A helical minibinder against an RNA 2',3'-cyclic phosphodiesterase

The surface covered by the binder was a stretch of strands and loops, rich in arginine and lysine and interspersed with aromatic and aliphatic side chains. It belonged to an RNA 2',3'-cyclic phosphodiesterase from unclassified Anaerolineaceae. The structures and outcomes described here were computed, and remain predictions that no measurement has verified.

Target sequence: MRTFIAIDFSPQIREKIGEIIEYFKTQTPDYALKWVEPQNLHMTIKFLGEVSEAHLQTIKDLLSDTIKGRSAFEIEVTGLGMYPSAQKPRVIWLGVEGSDPLKDIHKSLDQALQKASIPPDKRGLSPHLTIARVRRNVETLIVQDIGKTLSQFKIDSLGKCTIDKIVLYKSTLTPGGPIYEPLLSIPLDKV

Starting binder, 88 residues: SRRREELEDELSDLILDMMIADPHYGGDNGEELARYYDEFLNARGVDEVIRALRRLRRYLRRIAEESSPEFRDLLRQFERVLREYERQ

Predicted starting complex, target first:
């Protein structure tokens, strides 16, 4: 089964992201962009890839041991970015600040999961939240106009979100897109 | 054909997902992946598309050792879809 470890966003942050997406839809050509559904938003901390049923309990135990005793923390969704650039955007994303605890958790999970033969990620975590992809058959001038239009919007903070759990997800690809099922949810301690 | 267009869409999504999976290749030094993607988008006719995708595959393989596990998994999927595209 295909699995990954992630955090979820609060309902309040998901609502604000949804409002920004709906506003951007009014400012960009409908045919040109694939937008992320707000209810499917999460931030991946560690990709595990294909995990057998036989190894799943070992991974759950390693995850629990690594996370147990860690404190809840706050992140902030703020800022708009475009990859590779605002002049020719292909991916549109929101920034995430307050991510030092996420990076620490990623590093600890990366080290612990090597015991289960999960490959390490040498580059570390770069927290961000993808909200749209530019479709392949969009004219160059339209792509440039999308980047110019979105760059005019000053996206400050959408707010803060308390992260109080770490979740192991199963991902199943369907014709309608990915379906995510929580396999384990580990609470973080209250501050 | 319709099948080729579907495979081109799938290849495009995989390329964008690789950009997302390892944003360091998309940062200050990462315009190369975007440049190869543009070559694919601008290719006209099946032979030109295949040549552009093969150049991209060579680049992706070259950087894969220093990429994330998710990037490497996406590259395996890209290679499978490219083989199917070539057989059409």
């Amino acid at each position: 089964m295909r699995t990954f470890i992630a955090i979820d966003f609060s309902p309040q942050i998901r609502e604000k992201i949804g409002e920004i997406i709906e506003y951007f839809k009014t400012q960009t050509p409908d045919y040109a962009l694939k937008w992320v559904e707000p209810q499917n938003l999460h931030m991946t901390i560690k990709f595990l890839g294909e995990v057998s049923e036989a190894h799943l309990q070992t991974i759950k135990d390693l995850l629990s041991d690594t996370i147990k005793g860690r404190s809840a923390f706050e992140i902030e969704v703020t800022g708009l970015g475009m990859y590779p650039s605002a002049q020719k955007p292909r991916v549109i994303w929101l920034g995430v600040e307050g991510s030092d605890p996420l990076k620490d958790i990623h590093k600890s999970l990366d080290q612990a999961l090597q015991k289960a033969s999960i490959p390490p990620d040498k580059r570390g975590l770069s927290p961000h939240l993808t909200i749209a992809r530019v479709r392949r058959n969009v004219e160059t001038l339209i792509v440039q106009d999308i980047g110019k239009t979105l760059s005019q919007f000053k996206i400050d903070s959408l707010g803060k979100c308390t992260i109080d759990k770490i979740v192991l997800y199963k991902s199943t690809l369907t014709p309608g897109g990915p379906i995510y099922e929580p396999l384990l949810s580990i609470p973080l301690d209250k501050v | 054909s319709r099948r080729r267009e579907e495979l081109e869409d799938e290849l495009s999504d995989l390329i964008l997902d690789m950009m997302i999976a390892d944003p360091h290749y998309g940062g200050d030094n990462g315009e190369e992946l975007a440049r190869y993607y543009d070559e694919f988008l601008n290719a006209r006719g099946v032979d030109e598309v295949i040549r552009a995708l093969r150049r991209l595959r060579r680049y992706l393989r070259r950087i894969a050792e220093e990429s994330s596990p998710e990037f490497r998994d996406l590259l395996r999927q890209f290679e499978r879809v490219l083989r199917e595209y070539e057989r059409q």

The binder's helix 1 ran past the target's Arg136, Lys34, Arg133 and Tyr83. Helix 2 met Pro84, Lys88 and Arg90, and helix 4 lay over Arg2, Phe47 and Pro119. Each round made two swaps in the parent, the best design up to that point.

The first round entered Ile20Lys and Asp73Trp, a large predicted regression from the parent. Ile20, in helix 1, had rested on the target's Val91; lysine instead lay against His128 and made a backbone hydrogen bond with Arg123. In helix 4, tryptophan still touched the target's Arg2 and Phe47 but gave up the salt bridge to Arg2. The binder shifted, and its Glu5 and Asp9 lost their bonds to Arg136. A charge in a nonpolar site or the bulky indole could have been responsible.

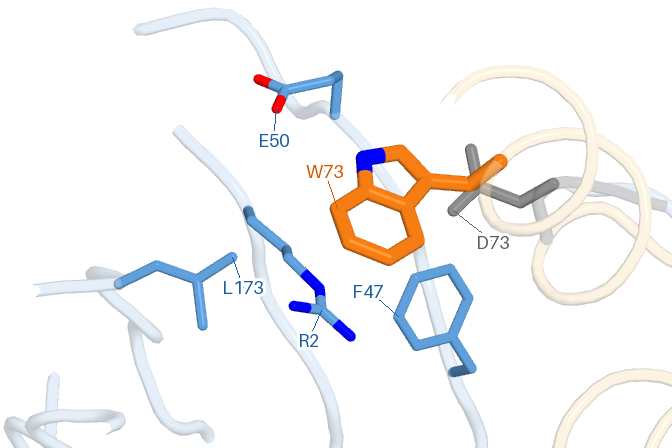
Asp73Trp near the target's Arg2 and Phe47, with the old side chain gray, the new one orange and target residues blue. These views use one predicted model apiece and draw its polar contacts as dashes; the discussion ignores those that don't recur across predictions.

Per the model, Leu16Lys with Glu70Lys greatly impaired recognition. Leu16 had lain against the target's Arg133. Lysine reached further, to Arg90, Val91 and the backbone of Val134, while position 70 stayed on Phe47. Again the binder's Glu5 and Asp9 lost their bonds to Arg136. The extra contacts probably could not repay the cost of placing a positive charge between two arginines, though the second swap also made the binder more positive.

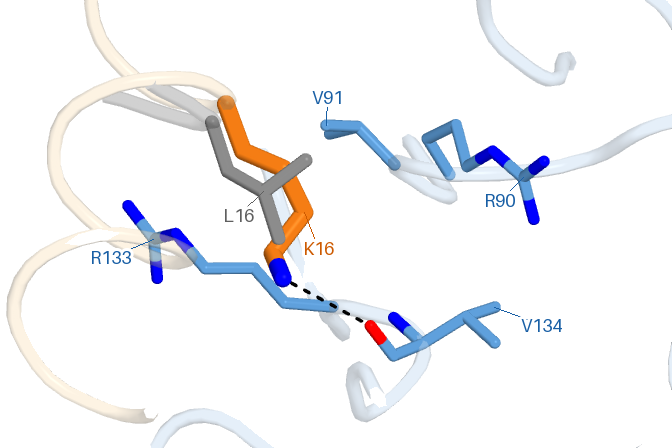
Leu16Lys among the target's Arg90, Val91, Arg133 and Val134.

The variant carrying Asp9Lys and Asp22Glu had far lower predicted affinity than the parent. These helix 1 aspartates had formed salt bridges with the target's Arg136 and Arg123, respectively. The variant could not be placed reliably on the target, so its contacts were unknown. Charge reversal beside Arg136 seemed the likelier cause, since glutamate preserved the charge at 22.

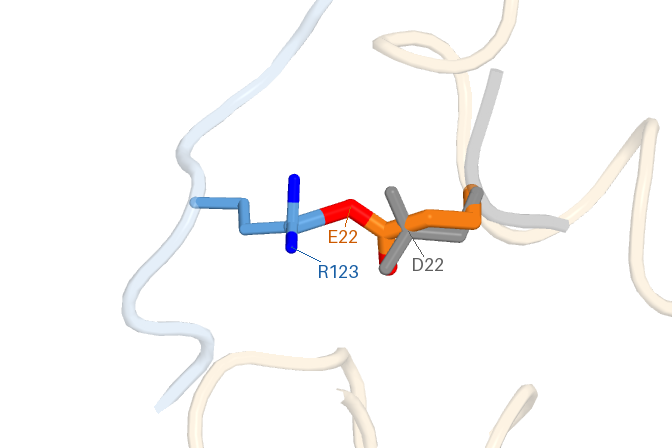
Asp22Glu and the target's Arg123.

The Ser12Lys and Pro69Ser mutant was expected to bind much less avidly. Ser12 had touched the target's Arg136, and Pro69, in helix 4, had sat against Pro119 and Asp121. Once more, no dependable binding arrangement emerged. Repulsion between lysine and Arg136 was plausible, but could not be separated from the loss of the proline. The starting design remained the parent.

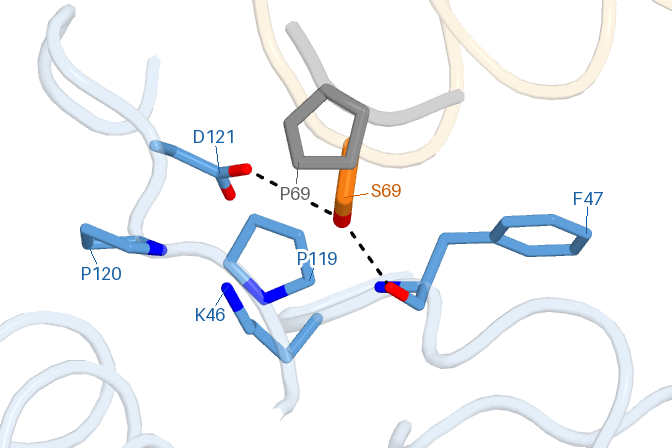
Pro69Ser beside the target's Phe47, Pro119 and Asp121.

With Asp13Glu and Pro69Leu, predicted binding improved. Asp13 had paired with the target's Lys34 alone, whereas glutamate, one carbon longer, bridged both Lys34 and Arg133. Leu69 kept the contact with Pro119, added Phe47 and Leu48, and formed a backbone hydrogen bond with Asp121, against which the binder's Ser68 now settled. Leucine offers both a nonpolar side chain and the backbone NH that proline lacks. Either swap could have supplied the gain, and both passed into the new parent.

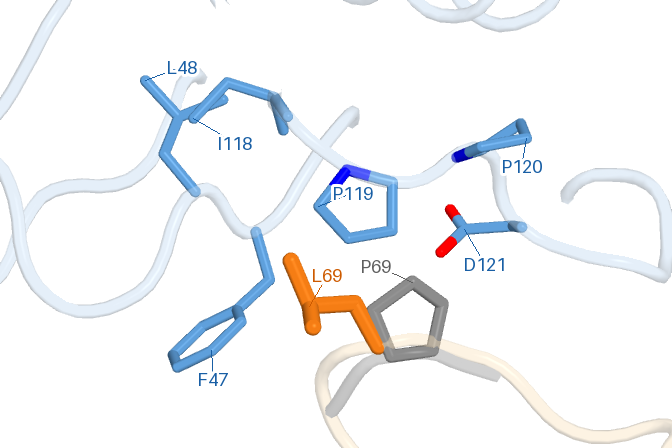
Pro69Leu among the target's Phe47, Leu48, Pro119 and Asp121.

Pro23Ala and Glu31Lys were entered next, and were computed to improve on that parent. Alanine touched the target's Tyr83 as proline had in the parent, and position 31, in helix 2, only grazed Pro84 before and after. The visible change was at the binder's His24, which left Arg123 to lie against Leu125 and hydrogen-bond to the backbones of Thr44 and Ser126. Removing the rigid proline may have let the end of helix 1 settle, although neither swap was tested alone. Both were carried forward.

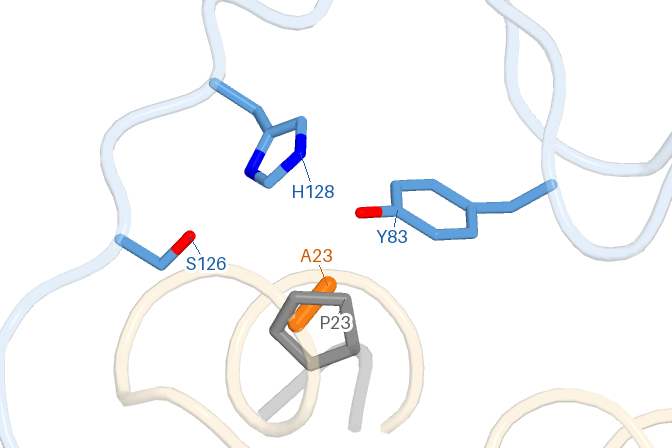
Pro23Ala near the target's Tyr83, Ser126 and His128.

According to the model, Asp17Glu with Ser67Ala probably left recognition intact. Either acid at 17 formed a salt bridge with the target's Arg133, suggesting that chain length mattered little there. Loop position 67 only brushed the target, at Lys122 and now also Asp121. The parent was retained.

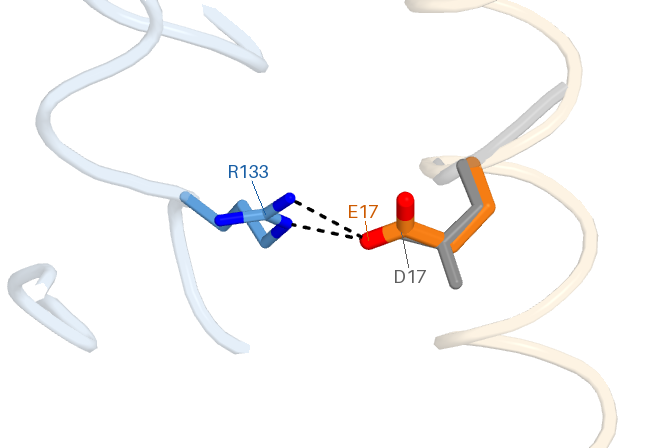
Asp17Glu and the target's Arg133.

For Ala23Arg with Leu69Asn, computed affinity was similar to the parent's. Arginine kept the target's Tyr83 and added His128. Asparagine traded leucine's packing on Phe47 and Leu48 for hydrogen bonds to their backbones, while holding on to Pro119 and Asp121. The site apparently offered a polar way of binding as well as a nonpolar one, but the swaps were not kept.

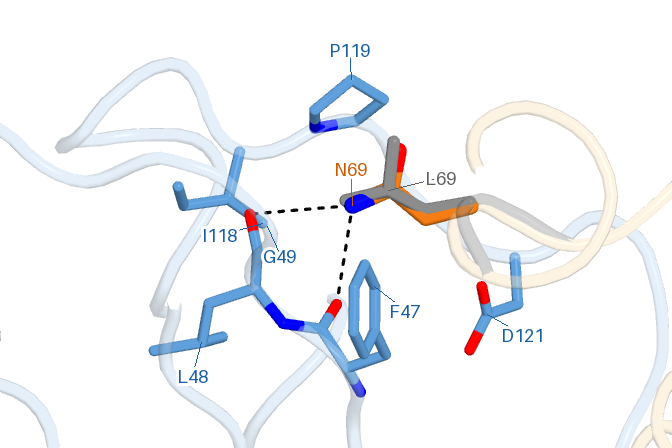
Leu69Asn beside the target's Phe47, Leu48, Pro119 and Asp121.

The Ser12Asn and Glu70Leu mutant was expected to bind much as the parent did. Neutral asparagine touched the target's Arg136 as serine had, and leucine took over glutamate's place on Phe47. Elsewhere, the binder gained hydrogen bonds involving Glu13 and Tyr25, while its Ile20 left the target's Thr130. The acid at 70 appeared dispensable, and the parent stood.

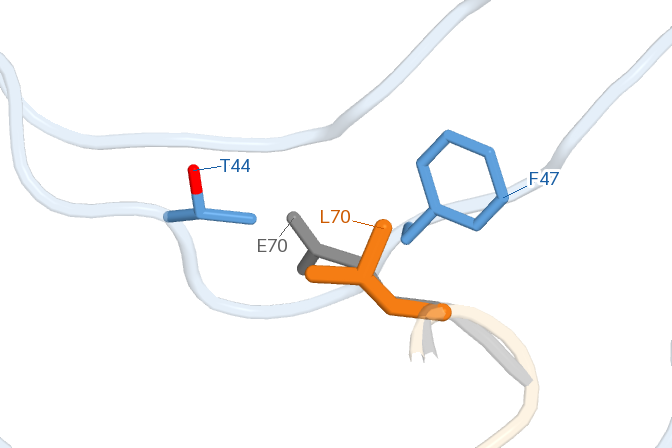
Glu70Leu near the target's Thr44 and Phe47.

With Met19Leu and, again, Glu70Leu, predicted binding held steady. In helix 1, methionine had lain along the target's Arg90, whereas leucine turned to Tyr83, seemingly an even exchange of packing partners. Leu70 stayed on Phe47. New contacts from the binder's Tyr25 to the target's Ile45 and His106 brought no evident gain, and neither swap was adopted.

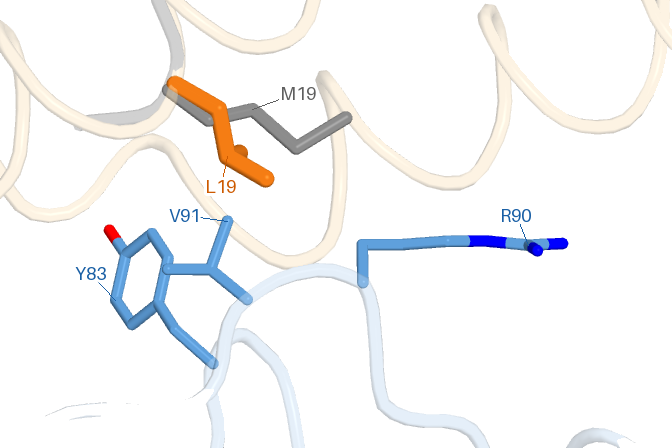
Met19Leu among the target's Tyr83, Arg90 and Val91.

Arg72Leu and Asp73Arg, both in helix 4, registered no predicted change from the parent, which was kept. Arg72 had only skimmed the target's Pro119, Pro120 and Lys122, and leucine made no lasting contact. Arg73 stayed on Phe47 but replaced the salt bridge to Arg2 with a close approach of like charges. The contacts did not explain this tolerance, though removing Arg72 may have offset some repulsion. The loss of this bridge was thus unlikely, by itself, to account for the first round.

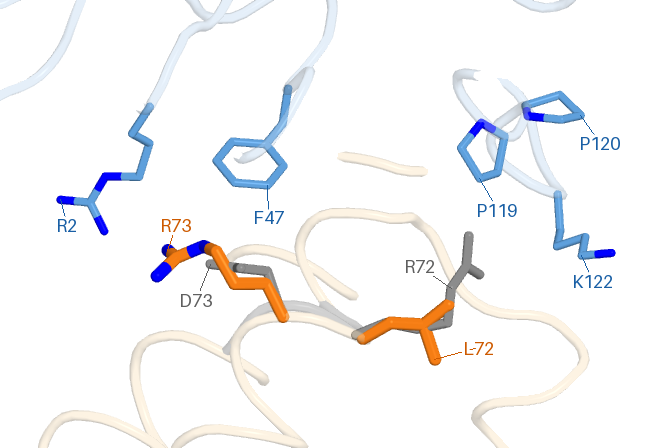
Asp73Arg and Arg72Leu near the target's Arg2, Phe47, Pro119 and Lys122.

In the model, Glu5Phe with Glu8Asp left recognition essentially unaltered. Early in helix 1, Glu5 had made a backbone hydrogen bond with the target's Arg136, and Glu8 a salt bridge. Both replacements merely packed against that arginine. An aromatic ring can lie favorably against arginine, and Asp9 remained to pair with it, which may have cushioned the loss. The parent kept its glutamates.

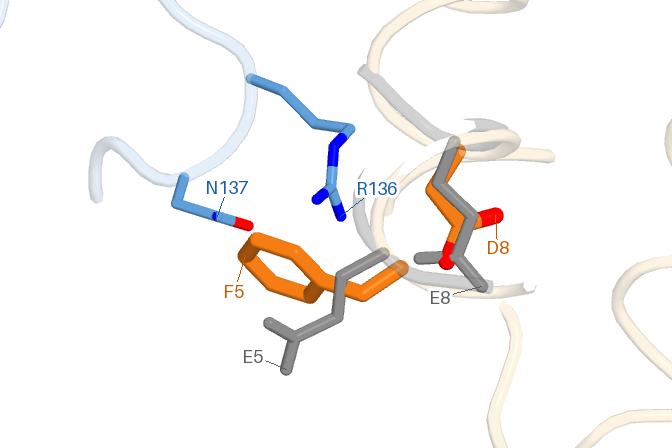
Glu5Phe and Glu8Asp beside the target's Arg136 and Asn137.

The His24Tyr and Glu65Asp variant had a predicted affinity close to the parent's. Tyrosine preserved histidine's hydrogen bonds to the target's Thr44 and Ser126 and its packing on Leu125 and Pro127, adding packing on Thr44 and His128. Either ring seemed to serve. Loop position 65 hardly reached Lys122 with either acid, and the variant was set aside.

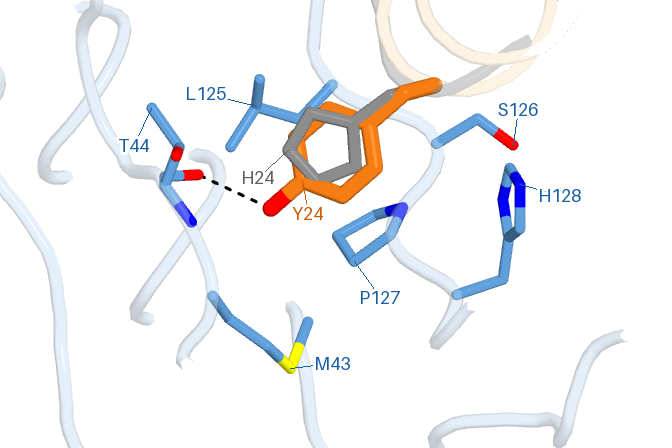
His24Tyr among the target's Thr44, Leu125, Ser126, Pro127 and His128.

The mutant with Asp38Tyr and Leu69Met was predicted to bind about as avidly as the parent. In helix 2, Asp38 had formed salt bridges with the target's Lys88 and Arg90; tyrosine packed on and hydrogen-bonded to both, perhaps making up for the lost charge. Methionine exchanged Phe47 for Ile118 and retained Leu48, Pro119 and the backbone bond to Asp121. Neither swap was retained.

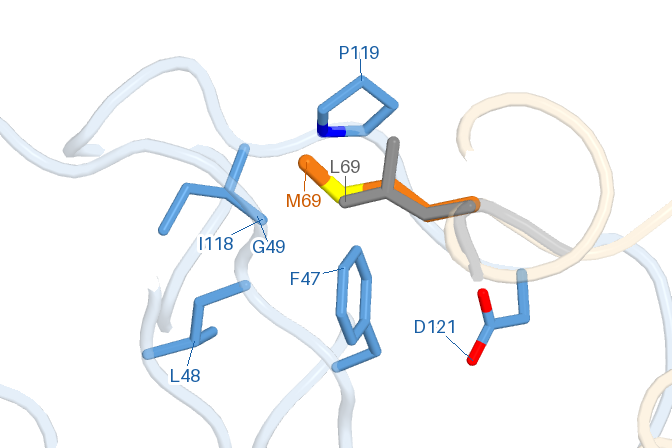
Leu69Met beside the target's Phe47, Leu48, Ile118, Pro119 and Asp121.

After Glu66His and Ser67Asn, computed binding stayed level. Both loop residues had been at the fringe of the interface. His66 gained a backbone hydrogen bond with the target's Arg123, and the binder's Glu65 gained one with Lys122, while Asn67 remained marginal. Such exposed bonds compete with water and may have been worth little. The parent was unchanged.

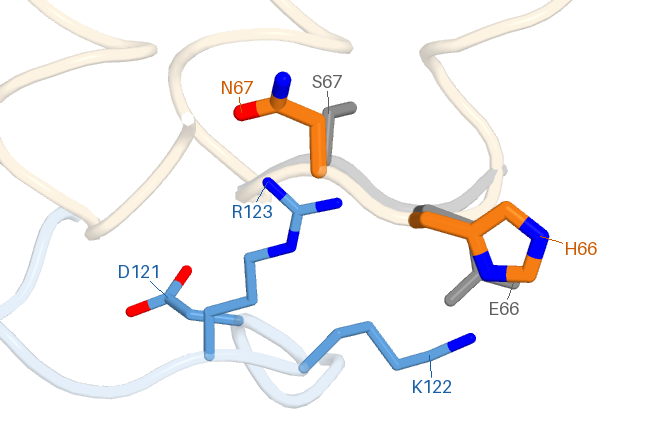
Glu66His and Ser67Asn near the target's Asp121, Lys122 and Arg123.

Met19Trp and Asn29Trp together drew roughly even with the parent in predicted binding. Trp19 kept methionine's contact with the target's Arg90 and added Pro84. Loop residue Asn29 had scarcely touched Arg123, but tryptophan packed on Tyr83, Val91 and Trp93 and hydrogen-bonded to Tyr83. The contacts gave no reason why this added packing brought no advantage, and the swaps were dropped.

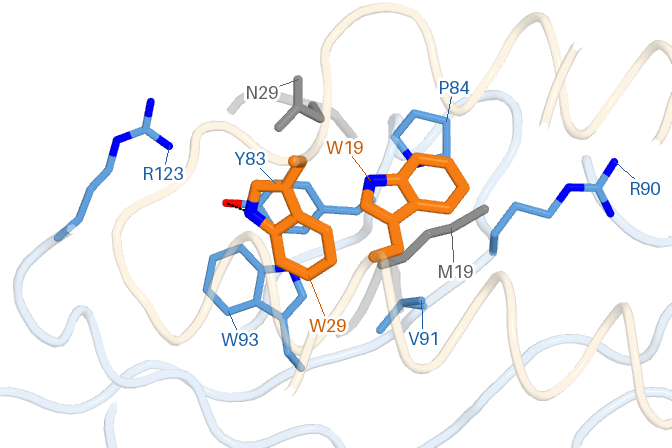
Met19Trp and Asn29Trp among the target's Tyr83, Pro84, Arg90, Val91 and Trp93.

The best design overall was therefore that of the sixth round, carrying Asp13Glu, Pro23Ala, Glu31Lys and Pro69Leu. It was predicted to bind far better than the start, with a confidently modelled interface.

Final binder: SRRREELEDELSELILDMMIADAHYGGDNGKELARYYDEFLNARGVDEVIRALRRLRRYLRRIAEESSLEFRDLLRQFERVLREYERQ

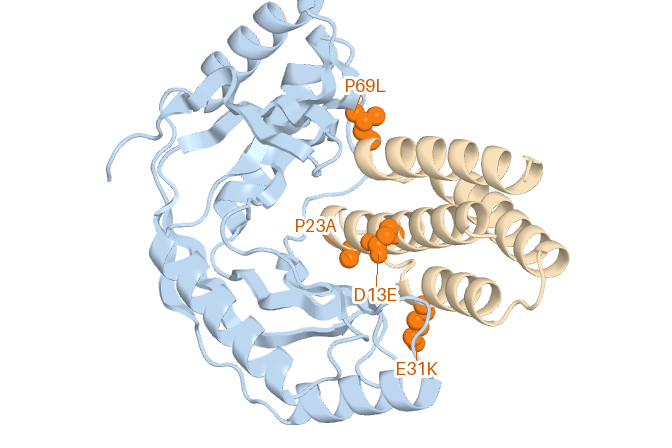
The whole final complex, with the target pale blue, the binder pale orange and side chains that differ from the start as orange spheres.

For this target, the predictions favored an acidic helix 1, with binder Asp9 facing the target's Arg136, Glu13 spanning Lys34 and Arg133, and either acid at 17. Between them, the favored designs kept a small neutral residue at 12, nonpolar Leu16 on Arg133 and Ile20 on Val91. They had histidine or tyrosine at 24, reaching the target's backbone at Thr44 and Ser126, and aspartate or tyrosine at 38 against Lys88 and Arg90. Proline was absent from 23 and 69, where leucine, methionine and asparagine all contacted Pro119 and bonded to Asp121. Position 19 accepted several nonpolar side chains, and the loop at 65 to 67 offered little.

The main thing the predictions disfavored was lysine on the binding face of helix 1. Every large loss included one at 9, 12, 16 or 20, though always alongside a second swap, whereas variants with new positive charges at 23 and 31, or arginine at 73, were tolerated. Additional contacts, even from large aromatic residues, did not by themselves promise tighter predicted binding.